The target is a DUF4878 domain-containing protein from Thermoactinomycetaceae.

Target sequence: MSMRTKHLATMALLISLILPTACSTEDTSTAEQTAVRFYKEVWVNGNDKAAKSMLAEPKKTQELHKPMQQVKNEATQNPAIWVVKSPTDHQMGTRTILIYRPSDKRDYKVRLYKTQGTWKVISFQQNFDPKEGGYASFEAYQRLSSEYPDLKWKKIDNP

Starting minibinder sequence: SISEYEFIYRDRVERGIKLSAEDLEFARSVLAELRAEVEAGGNTDEEVASLARAEAYYEKLKQQ

Co-folded model of the target and the binder:
Amino acid sequence: MSMRTKHLATMALLISLILPTACSTEDTSTAEQTAVRFYKEVWVNGNDKAAKSMLAEPKKTQELHKPMQQVKNEATQNPAIWVVKSPTDHQMGTRTILIYRPSDKRDYKVRLYKTQGTWKVISFQQNFDPKEGGYASFEAYQRLSSEYPDLKWKKIDNP
Amino acid sequence: SISEYEFIYRDRVERGIKLSAEDLEFARSVLAELRAEVEAGGNTDEEVASLARAEAYYEKLKQQ
Repeated sequence: MSMRTKHLATMALLISLILPTACSTEDTSTAEQTAVRFYKEVWVNGNDKAAKSMLAEPKKTQELHKPMQQVKNEATQNPAIWVVKSPTDHQMGTRTILIYRPSDKRDYKVRLYKTQGTWKVISFQQNFDPKEGGYASFEAYQRLSSEYPDLKWKKIDNP
Repeated sequence: SISEYEFIYRDRVERGIKLSAEDLEFARSVLAELRAEVEAGGNTDEEVASLARAEAYYEKLKQQ
């Protein structure tokens, strides 16, 4: 009968270790990258399969229909976008990413939830009515740039 | 929307995540705002049912 031999090298020097904790800044950057990819698949490429794979809930698939029909009528353009995490966003495990397209002044909102180490899209919206108020307003960039003049929008020339 | 919070709270219950006291209070405050919205009217029956399920998941989160 063979015995398995296990060797534990025990170093007995136990000193209080203060380990730096990873900050949420890296998570926010990854959430922004996920939101930009989703924006591109939905509102630039019209790639139904790729967009569906990014959704947290499969039942949200039918919400892709309208934006994808719109993008097929506008296909072949990929203008620059400006991206930021919403400065008013404070939710457990979620990130709200705002996307502004200056060429046609469209605002997009992508809400993400991190589950099992991956950001998934829980909701998304394109604003088409610049005169209506609320959190989904066309005026999101203009309001935010006025209320938060120091807010740093990341400019992406070829998303 | 209300269904987003039902999903989030359910996912955290299913994964067995323990929330800090701060996160629990935030989760409670979100539900309180949604309940006030529903009581003011204008939500569908499906949204009201979704909120009720989210509230039930929140009670489970408190016990984890």

All effects on binding are inferred from computed models of the complex and their interface scores, so neither structures nor outcomes are measured.

## Design 1: R12Q

R12Q, in the binder's first helix, leaves predicted affinity essentially unchanged, and the starting design remains the current lead. Arg12 lies against target Met92 and hydrogen-bonds to its backbone and to target Tyr113. The shorter Gln12 only grazes both, while binder Asp23 comes to rest on Met92, which may offset the loss.

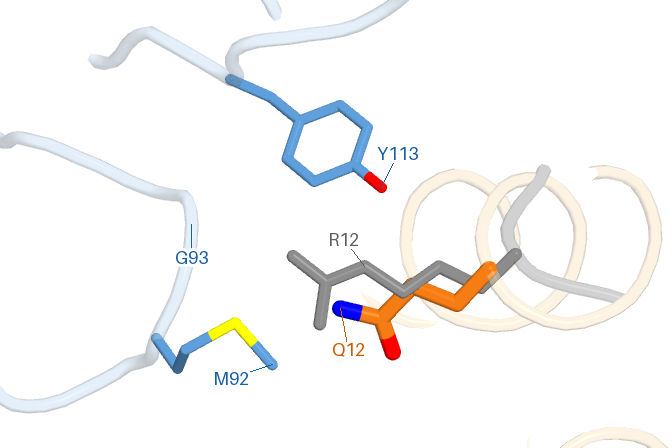
R12Q beside target Met92, Gly93 and Tyr113, with the old side chain gray, the new one orange and target residues blue. The close-ups each come from a single predicted structure, whose polar contacts are dashed; the discussion ignores those that don't recur across predictions.

## Design 2: E4L

With E4L, in the first helix, predicted affinity is far lower. Glu4 forms a salt bridge with target Arg111 and a hydrogen bond with target Ser123. Leucine can provide neither, which probably explains why the variant cannot be placed reliably on the target.

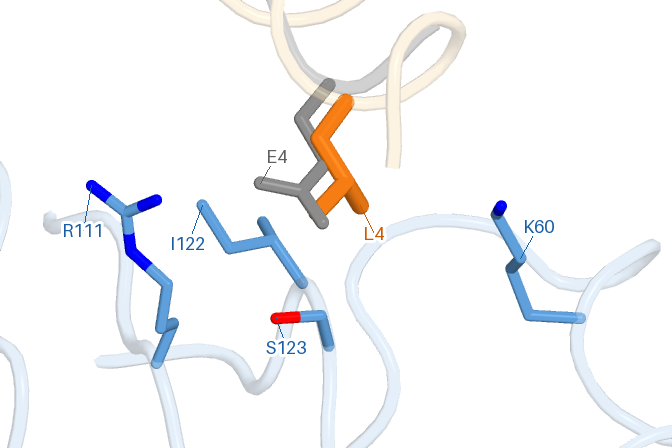
E4L with target Lys60, Arg111, Ile122 and Ser123.

## Design 3: L31V

L31V, in the second helix, is predicted to bind more tightly and becomes the current lead. Neither leucine nor valine here touches the target consistently, although binder Asp23 gains contact with target Met92. The smaller side chain may alter how the helices settle together, but the contacts do not establish a cause.

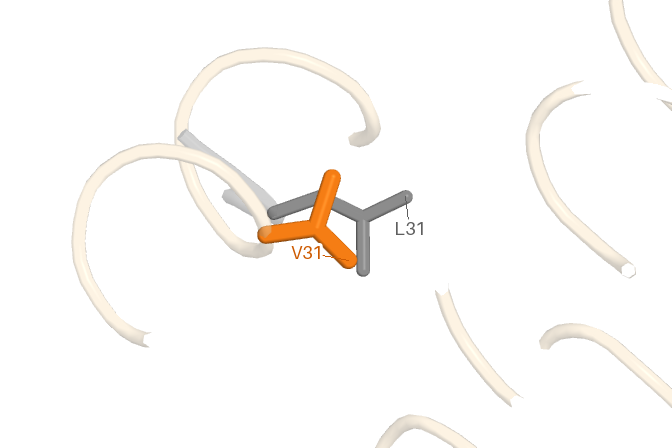
L31V, with no target residue near enough to be drawn.

## Design 4: S3D and R12Q

When S3D and R12Q are made together in the first helix, predicted affinity increases, and both join Val31 in the current lead. Ser3 scarcely reaches the target, whereas Asp3 forms a salt bridge with target Lys60, despite lying near the like charge of target Glu57. Gln12 gives up arginine's packing on target Met92 but here retains the hydrogen bonds to the Met92 backbone and target Tyr113. The new salt bridge is a plausible source of the gain, though S3D is not tested alone.

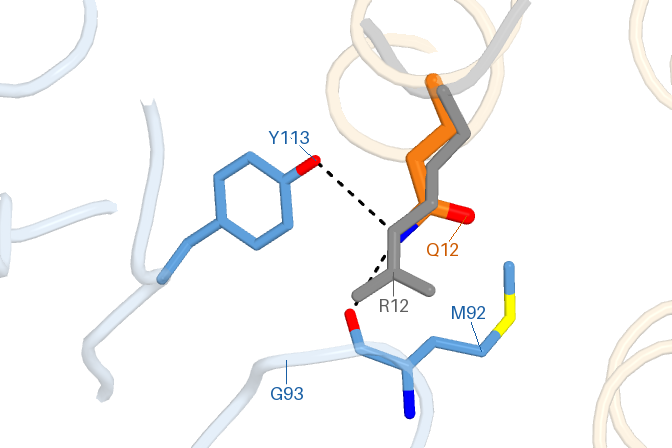
R12Q with target Met92, Gly93 and Tyr113.

## Design 5: F7N and I8V

F7N and I8V, neighbors in the first helix, give a design predicted to bind much more weakly, with no dependable pose. In the current lead, Phe7 rests against target Ala56, Glu57, Tyr113 and Ile122, and Ile8 against target Met92 and Tyr113. Both replacements remove nonpolar surface from this patch, and either could be responsible.

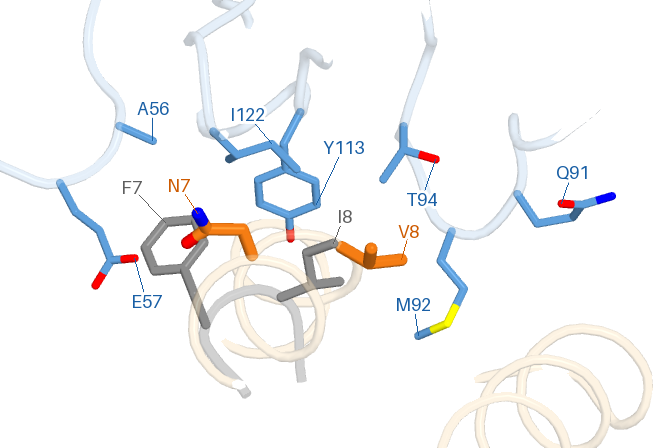
F7N and I8V, overlaid on the earlier pose, with target Ala56, Glu57, Met92, Tyr113 and Ile122.

## Design 6: Y5R and F26L

Combining Y5R in the first helix with F26L in the second makes predicted affinity far lower. Tyr5 hydrogen-bonds to target Arg111; Arg5 bonds to target Gln91 instead and brings a positive charge close to Arg111, which is probably unfavorable. Leu26 keeps phenylalanine's contact with target Met92 but loses Gln91. Binder Ile8 and Gln12 also lose their hold on Met92, although Glu4 gains contact with target Ile122.

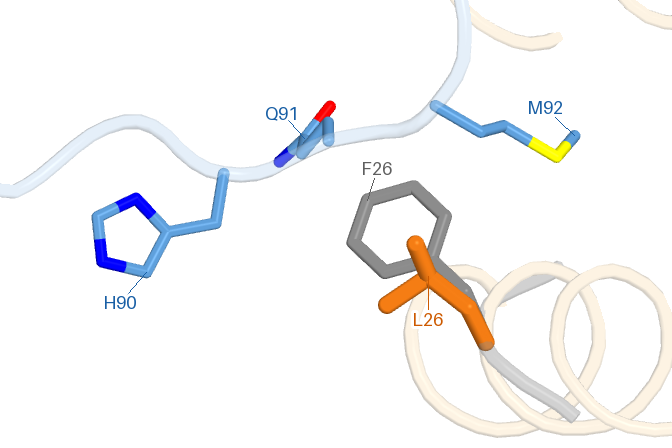
F26L near target His90, Gln91 and Met92, with the old binder overlaid on the new pose.

## Design 7: F7G and F26Y

The design carrying F7G and F26Y is markedly inferior by the score, and its placement is uncertain. Glycine removes the entire ring that fits among target Ala56, Glu57, Tyr113 and Ile122, and it also tends to destabilize helices. Tyrosine preserves the ring that meets target Gln91 and Met92. F7G is therefore the likelier cause, though the pairing cannot prove it.

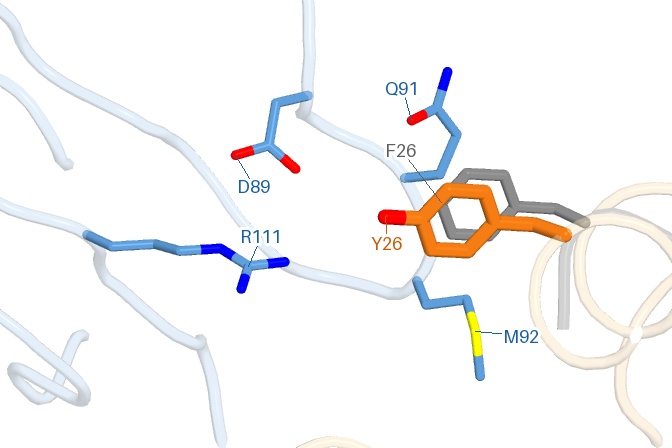
F26Y, overlaid on the earlier pose, with target Asp89, Gln91, Met92 and Arg111.

## Design 8: E4P and D23E

Predicted affinity decreases sharply with E4P and D23E, and no convincing complex emerges. Proline cannot reproduce the bonds from Glu4 to target Arg111 and Ser123, and it constrains the backbone near the start of the first helix. Asp23, in the second helix, only brushes target Gln91 and Met92 in the current lead, so its lengthening seems the lesser disturbance.

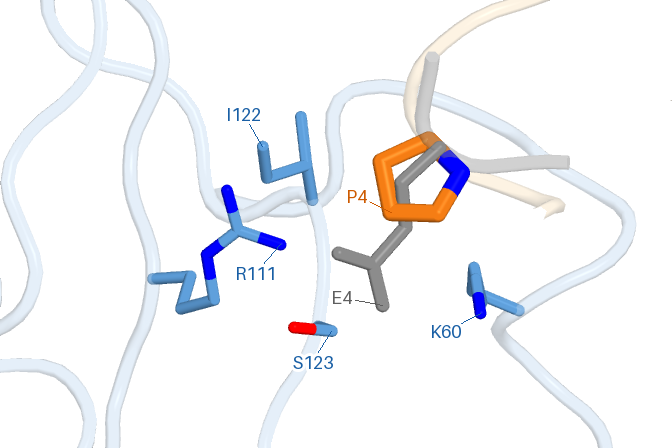
E4P with target Lys60, Arg111, Ile122 and Ser123.

## Design 9: Y5F and R15N

Y5F and R15N, both in the first helix, leave predicted affinity about the same and are not carried forward. Lacking the hydroxyl, Phe5 loses the hydrogen bond to target Arg111. Asn15 bonds to target Gln116, whereas Arg15 bonds to target Thr115. Neither original bond appears essential, perhaps because a polar residue at position 15 has more than one partner available.

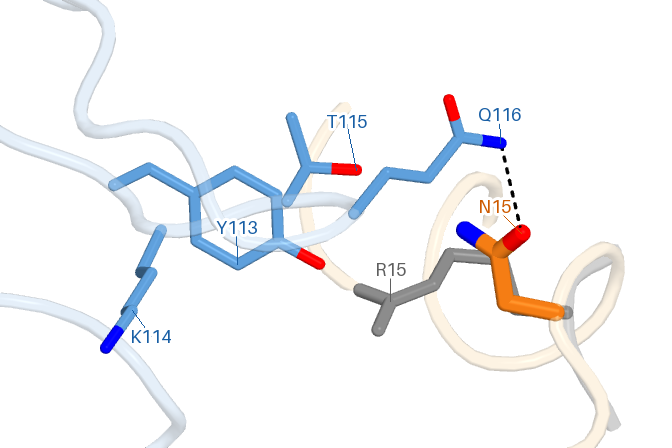
R15N with target Tyr113, Lys114, Thr115 and Gln116.

## Design 10: F26L

On its own, F26L is predicted to bind more weakly. Leu26 again touches target Met92 but not Gln91, and binder Ile8, Gln12 and Leu19 all lose contacts with Met92. The aromatic ring thus seems to help seat this target loop against several binder residues. The decline is smaller than in Design 6, suggesting that Y5R carries an additional cost there.

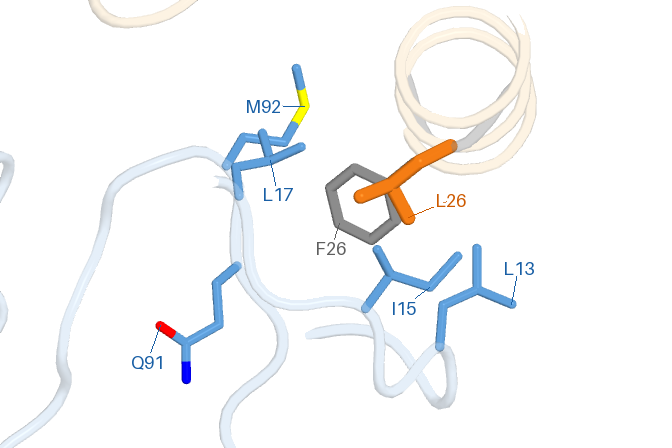
F26L near target Leu13, Ile15, Leu17, Gln91 and Met92, with the old binder overlaid on the new pose.

## Design 11: I8A and R15Q

For I8A with R15Q, predicted affinity is much lower and the binding mode is unresolved. Alanine is probably too small to span target Met92 and Tyr113 as Ile8 does. Arg15 hydrogen-bonds to target Thr115, but Design 9 tolerates the loss of that bond, which points toward position 8 as the larger problem.

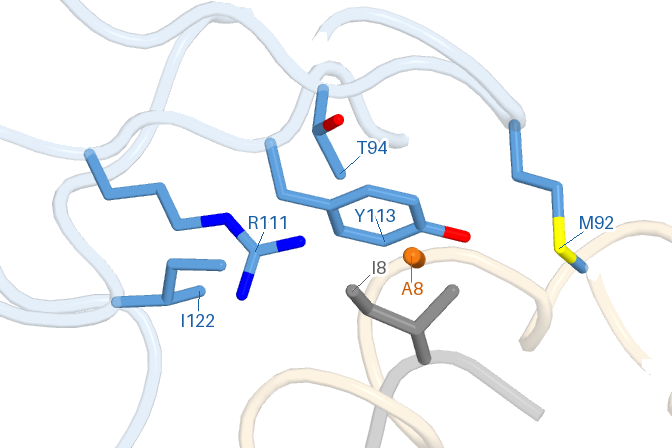
I8A, overlaid on the earlier pose, with target Met92, Thr94, Arg111, Tyr113 and Ile122.

## Design 12: D11F

D11F, in the first helix, is predicted to bind far more weakly, and the models yield no trustworthy pose. Asp11 sits against target Tyr113 and hydrogen-bonds to both Tyr113 and Thr115. Phenylalanine offers a larger surface but cannot accept these bonds, so the site appears to depend on polar complementarity.

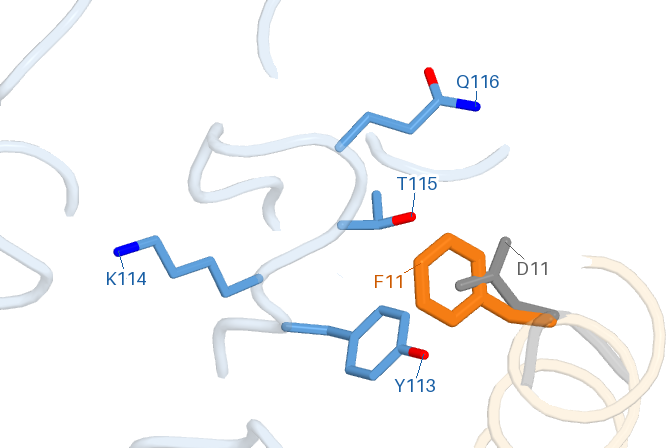
D11F, overlaid on the earlier pose, with target Tyr113, Lys114, Thr115 and Gln116.

## Design 13: D11I and L19N

With D11I and L19N, predicted affinity again decreases steeply, leaving the pose in doubt. Isoleucine is smaller than phenylalanine but equally unable to hydrogen-bond to target Tyr113 and Thr115, consistent with a need for polarity at position 11. L19N also removes a nonpolar side chain that rests on target Met92 from the loop between the binder's helices, and its share cannot be separated.

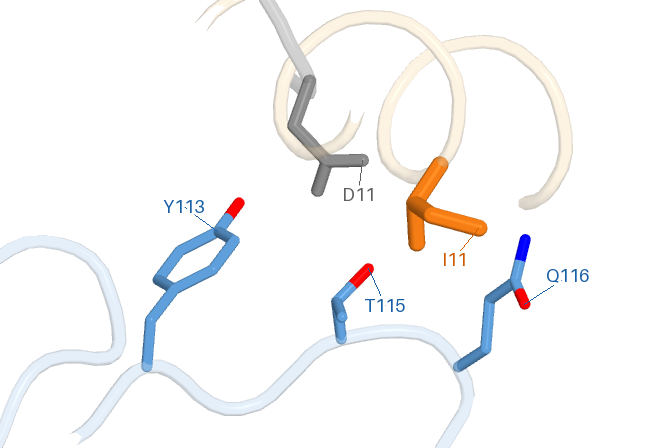
D11I, overlaid on the earlier pose, with target Tyr113, Thr115 and Gln116.

## Design 14: Y9M and L34K

Y9M in the first helix and L34K in the second give higher predicted affinity, and both enter the current lead. Met9 has much less contact with target Met92 than Tyr9, and position 34 has no persistent target contact before or after.

Elsewhere, binder Tyr5 now lies against Met92, Asp23 hydrogen-bonds to its backbone, and Arg15 meets target Gln116. Binder Leu19 leaves Met92, while target Glu57 loses both a salt bridge with Arg10 and its unfavorable proximity to Asp3. The benefit may come from this rearrangement, but it cannot be assigned to either replacement.

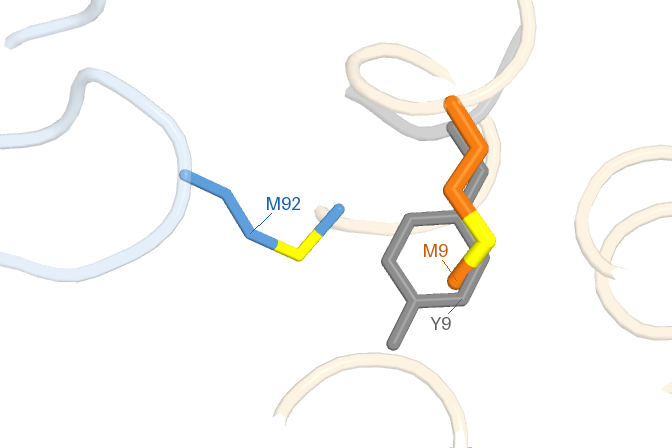
Y9M beside target Met92.

## Design 15: E4D and Y5R

E4D together with Y5R is far inferior by the score, and the binder finds no well-defined position. Aspartate keeps the charge of Glu4 but may be too short to reach target Arg111 and Ser123. Arg5 replaces a tyrosine that contacts target Met92 and bonds to Arg111, and it may repel that arginine. Since Y5R already appears costly, this result does not show that aspartate alone would be harmful.

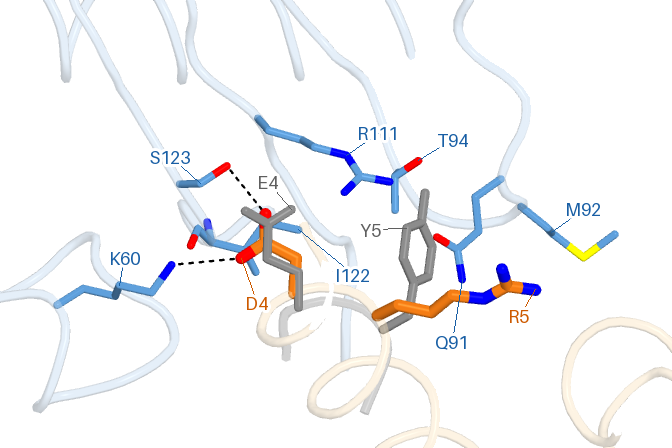
E4D and Y5R with target Lys60, Gln91, Met92, Arg111, Ile122 and Ser123.

## Design 16: E4I and D23V

Predicted affinity is lower with E4I and D23V. Ile4 trades the bonds to target Arg111 and Ser123 for nonpolar contact with target Ile122. Val23 lies against target Gln91 and Met92 but loses the hydrogen bond to the Met92 backbone. Binder Phe26 shifts from Gln91 to target His90, and Arg15 loses its packing on target Gln116. The new packing apparently falls short of replacing the polar bonds, although the contacts do not explain why the decline is milder than with E4L.

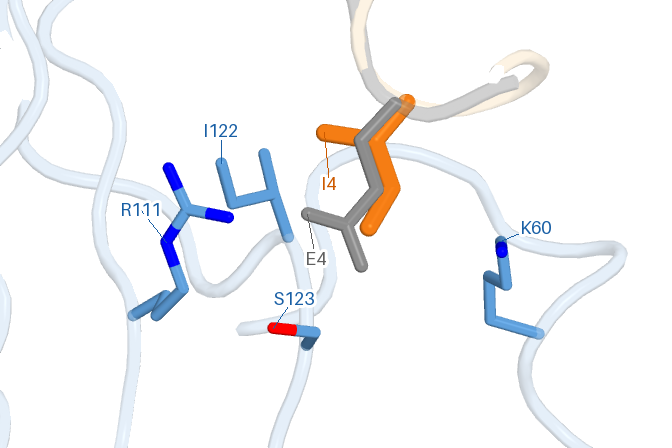
E4I with target Lys60, Arg111, Ile122 and Ser123.

## Design 17: Y5L and F26Y

The pair Y5L and F26Y is comparable to the current lead by the score and is not adopted. Leu5 preserves contact with target Met92 without the hydrogen bond to target Arg111. Tyr26 meets target Gln91 and Met92 just as phenylalanine does, and binder Leu19 returns to Met92. This tolerance of tyrosine strengthens the inference that F7G drives the loss in Design 7.

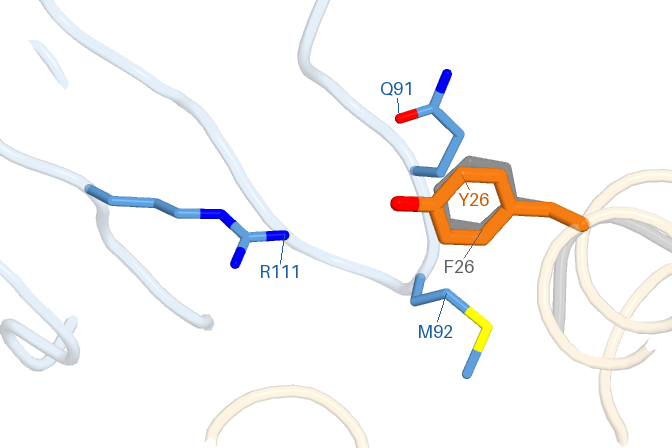
F26Y with target Gln91, Met92 and Arg111.

## Design 18: R10K and R15Q

R10K and R15Q, in the first helix, produce little change in predicted affinity, so the current lead stands. Arg10 has only marginal contact with target Glu57, and Lys10 has no lasting partner. Gln15 gives up target Thr115 but rests against target Gln116 and hydrogen-bonds to it. The tolerance of R15Q here further implicates I8A in Design 11.

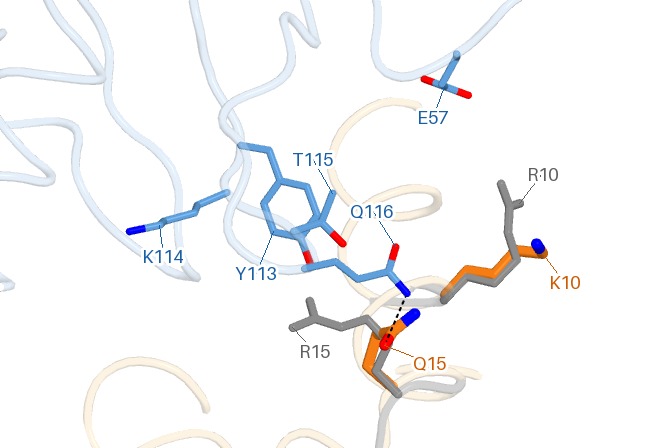
R10K and R15Q with target Glu57, Tyr113, Lys114, Thr115 and Gln116.

## Design 19: E4W and M9I

With E4W and M9I, the design is predicted to bind much more weakly. Trp4 lies against target Arg111 and Ile122 but forms neither the salt bridge nor the bond to target Ser123. Binder Tyr5 loses its contacts with target Met92 and Arg111, and Arg15 its bond to target Thr115. Ile9, like methionine, only skims Met92, so the loss of glutamate is the more probable cause.

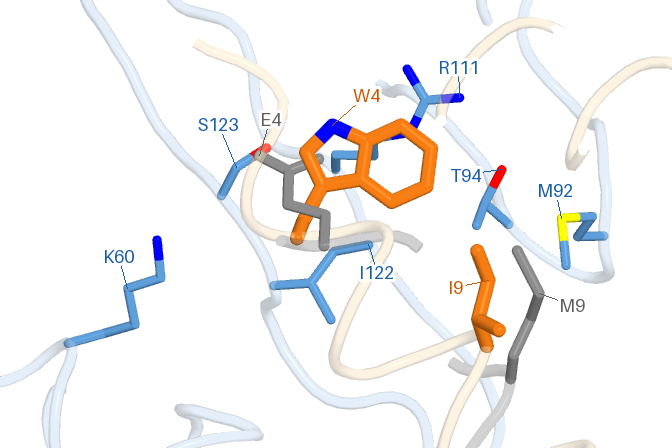
E4W and M9I with target Lys60, Met92, Thr94, Arg111, Ile122 and Ser123.

## What the predictions favor

The best design overall is Design 14, carrying S3D, Y9M, R12Q, L31V and L34K. Its predicted affinity is far higher than that of the starting design, and its interface is modelled with confidence.

Final sequence: SIDEYEFIMRDQVERGIKLSAEDLEFARSVVAEKRAEVEAGGNTDEEVASLARAEAYYEKLKQQ

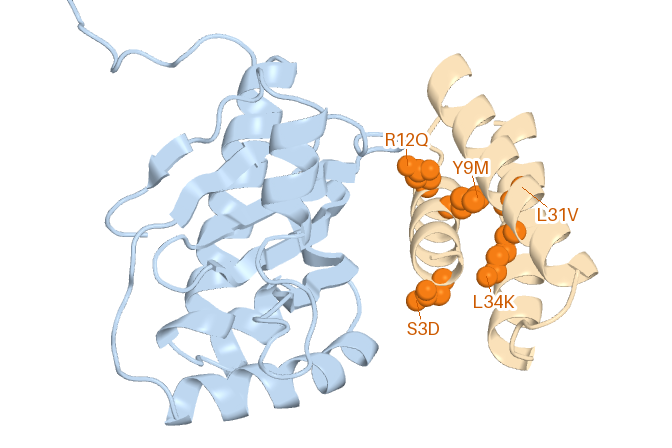
The final complex, with the target pale blue, the binder pale orange and side chains that differ from the start shown as orange spheres.

The predictions favor a first helix with a nonpolar center flanked by acidic side chains. Binder Phe7 and Ile8 supply large hydrophobic groups around target Tyr113, reaching Ile122 and Met92 respectively. Glu4 pairs with target Arg111 and Ser123, and Asp11 hydrogen-bonds to target Tyr113 and Thr115. Target Met92 is a second focus, surrounded by binder Tyr5, Ile8, Asp23, Phe26 and Ala27, with Gln12 and Asp23 bonding to its backbone. Position 26 is best kept aromatic, as phenylalanine or tyrosine.

Other positions allow more freedom. Position 5 accepts tyrosine, phenylalanine or leucine, and position 15 accepts arginine, asparagine or glutamine. Aspartate at position 3 may help by engaging target Lys60, and Val31 shows that a residue away from the interface can improve predicted binding.

The replacements to avoid, on these predictions, are those that remove Glu4, make position 11 hydrophobic, shrink Phe7 or Ile8, put leucine at position 26, or place arginine at position 5 beside target Arg111.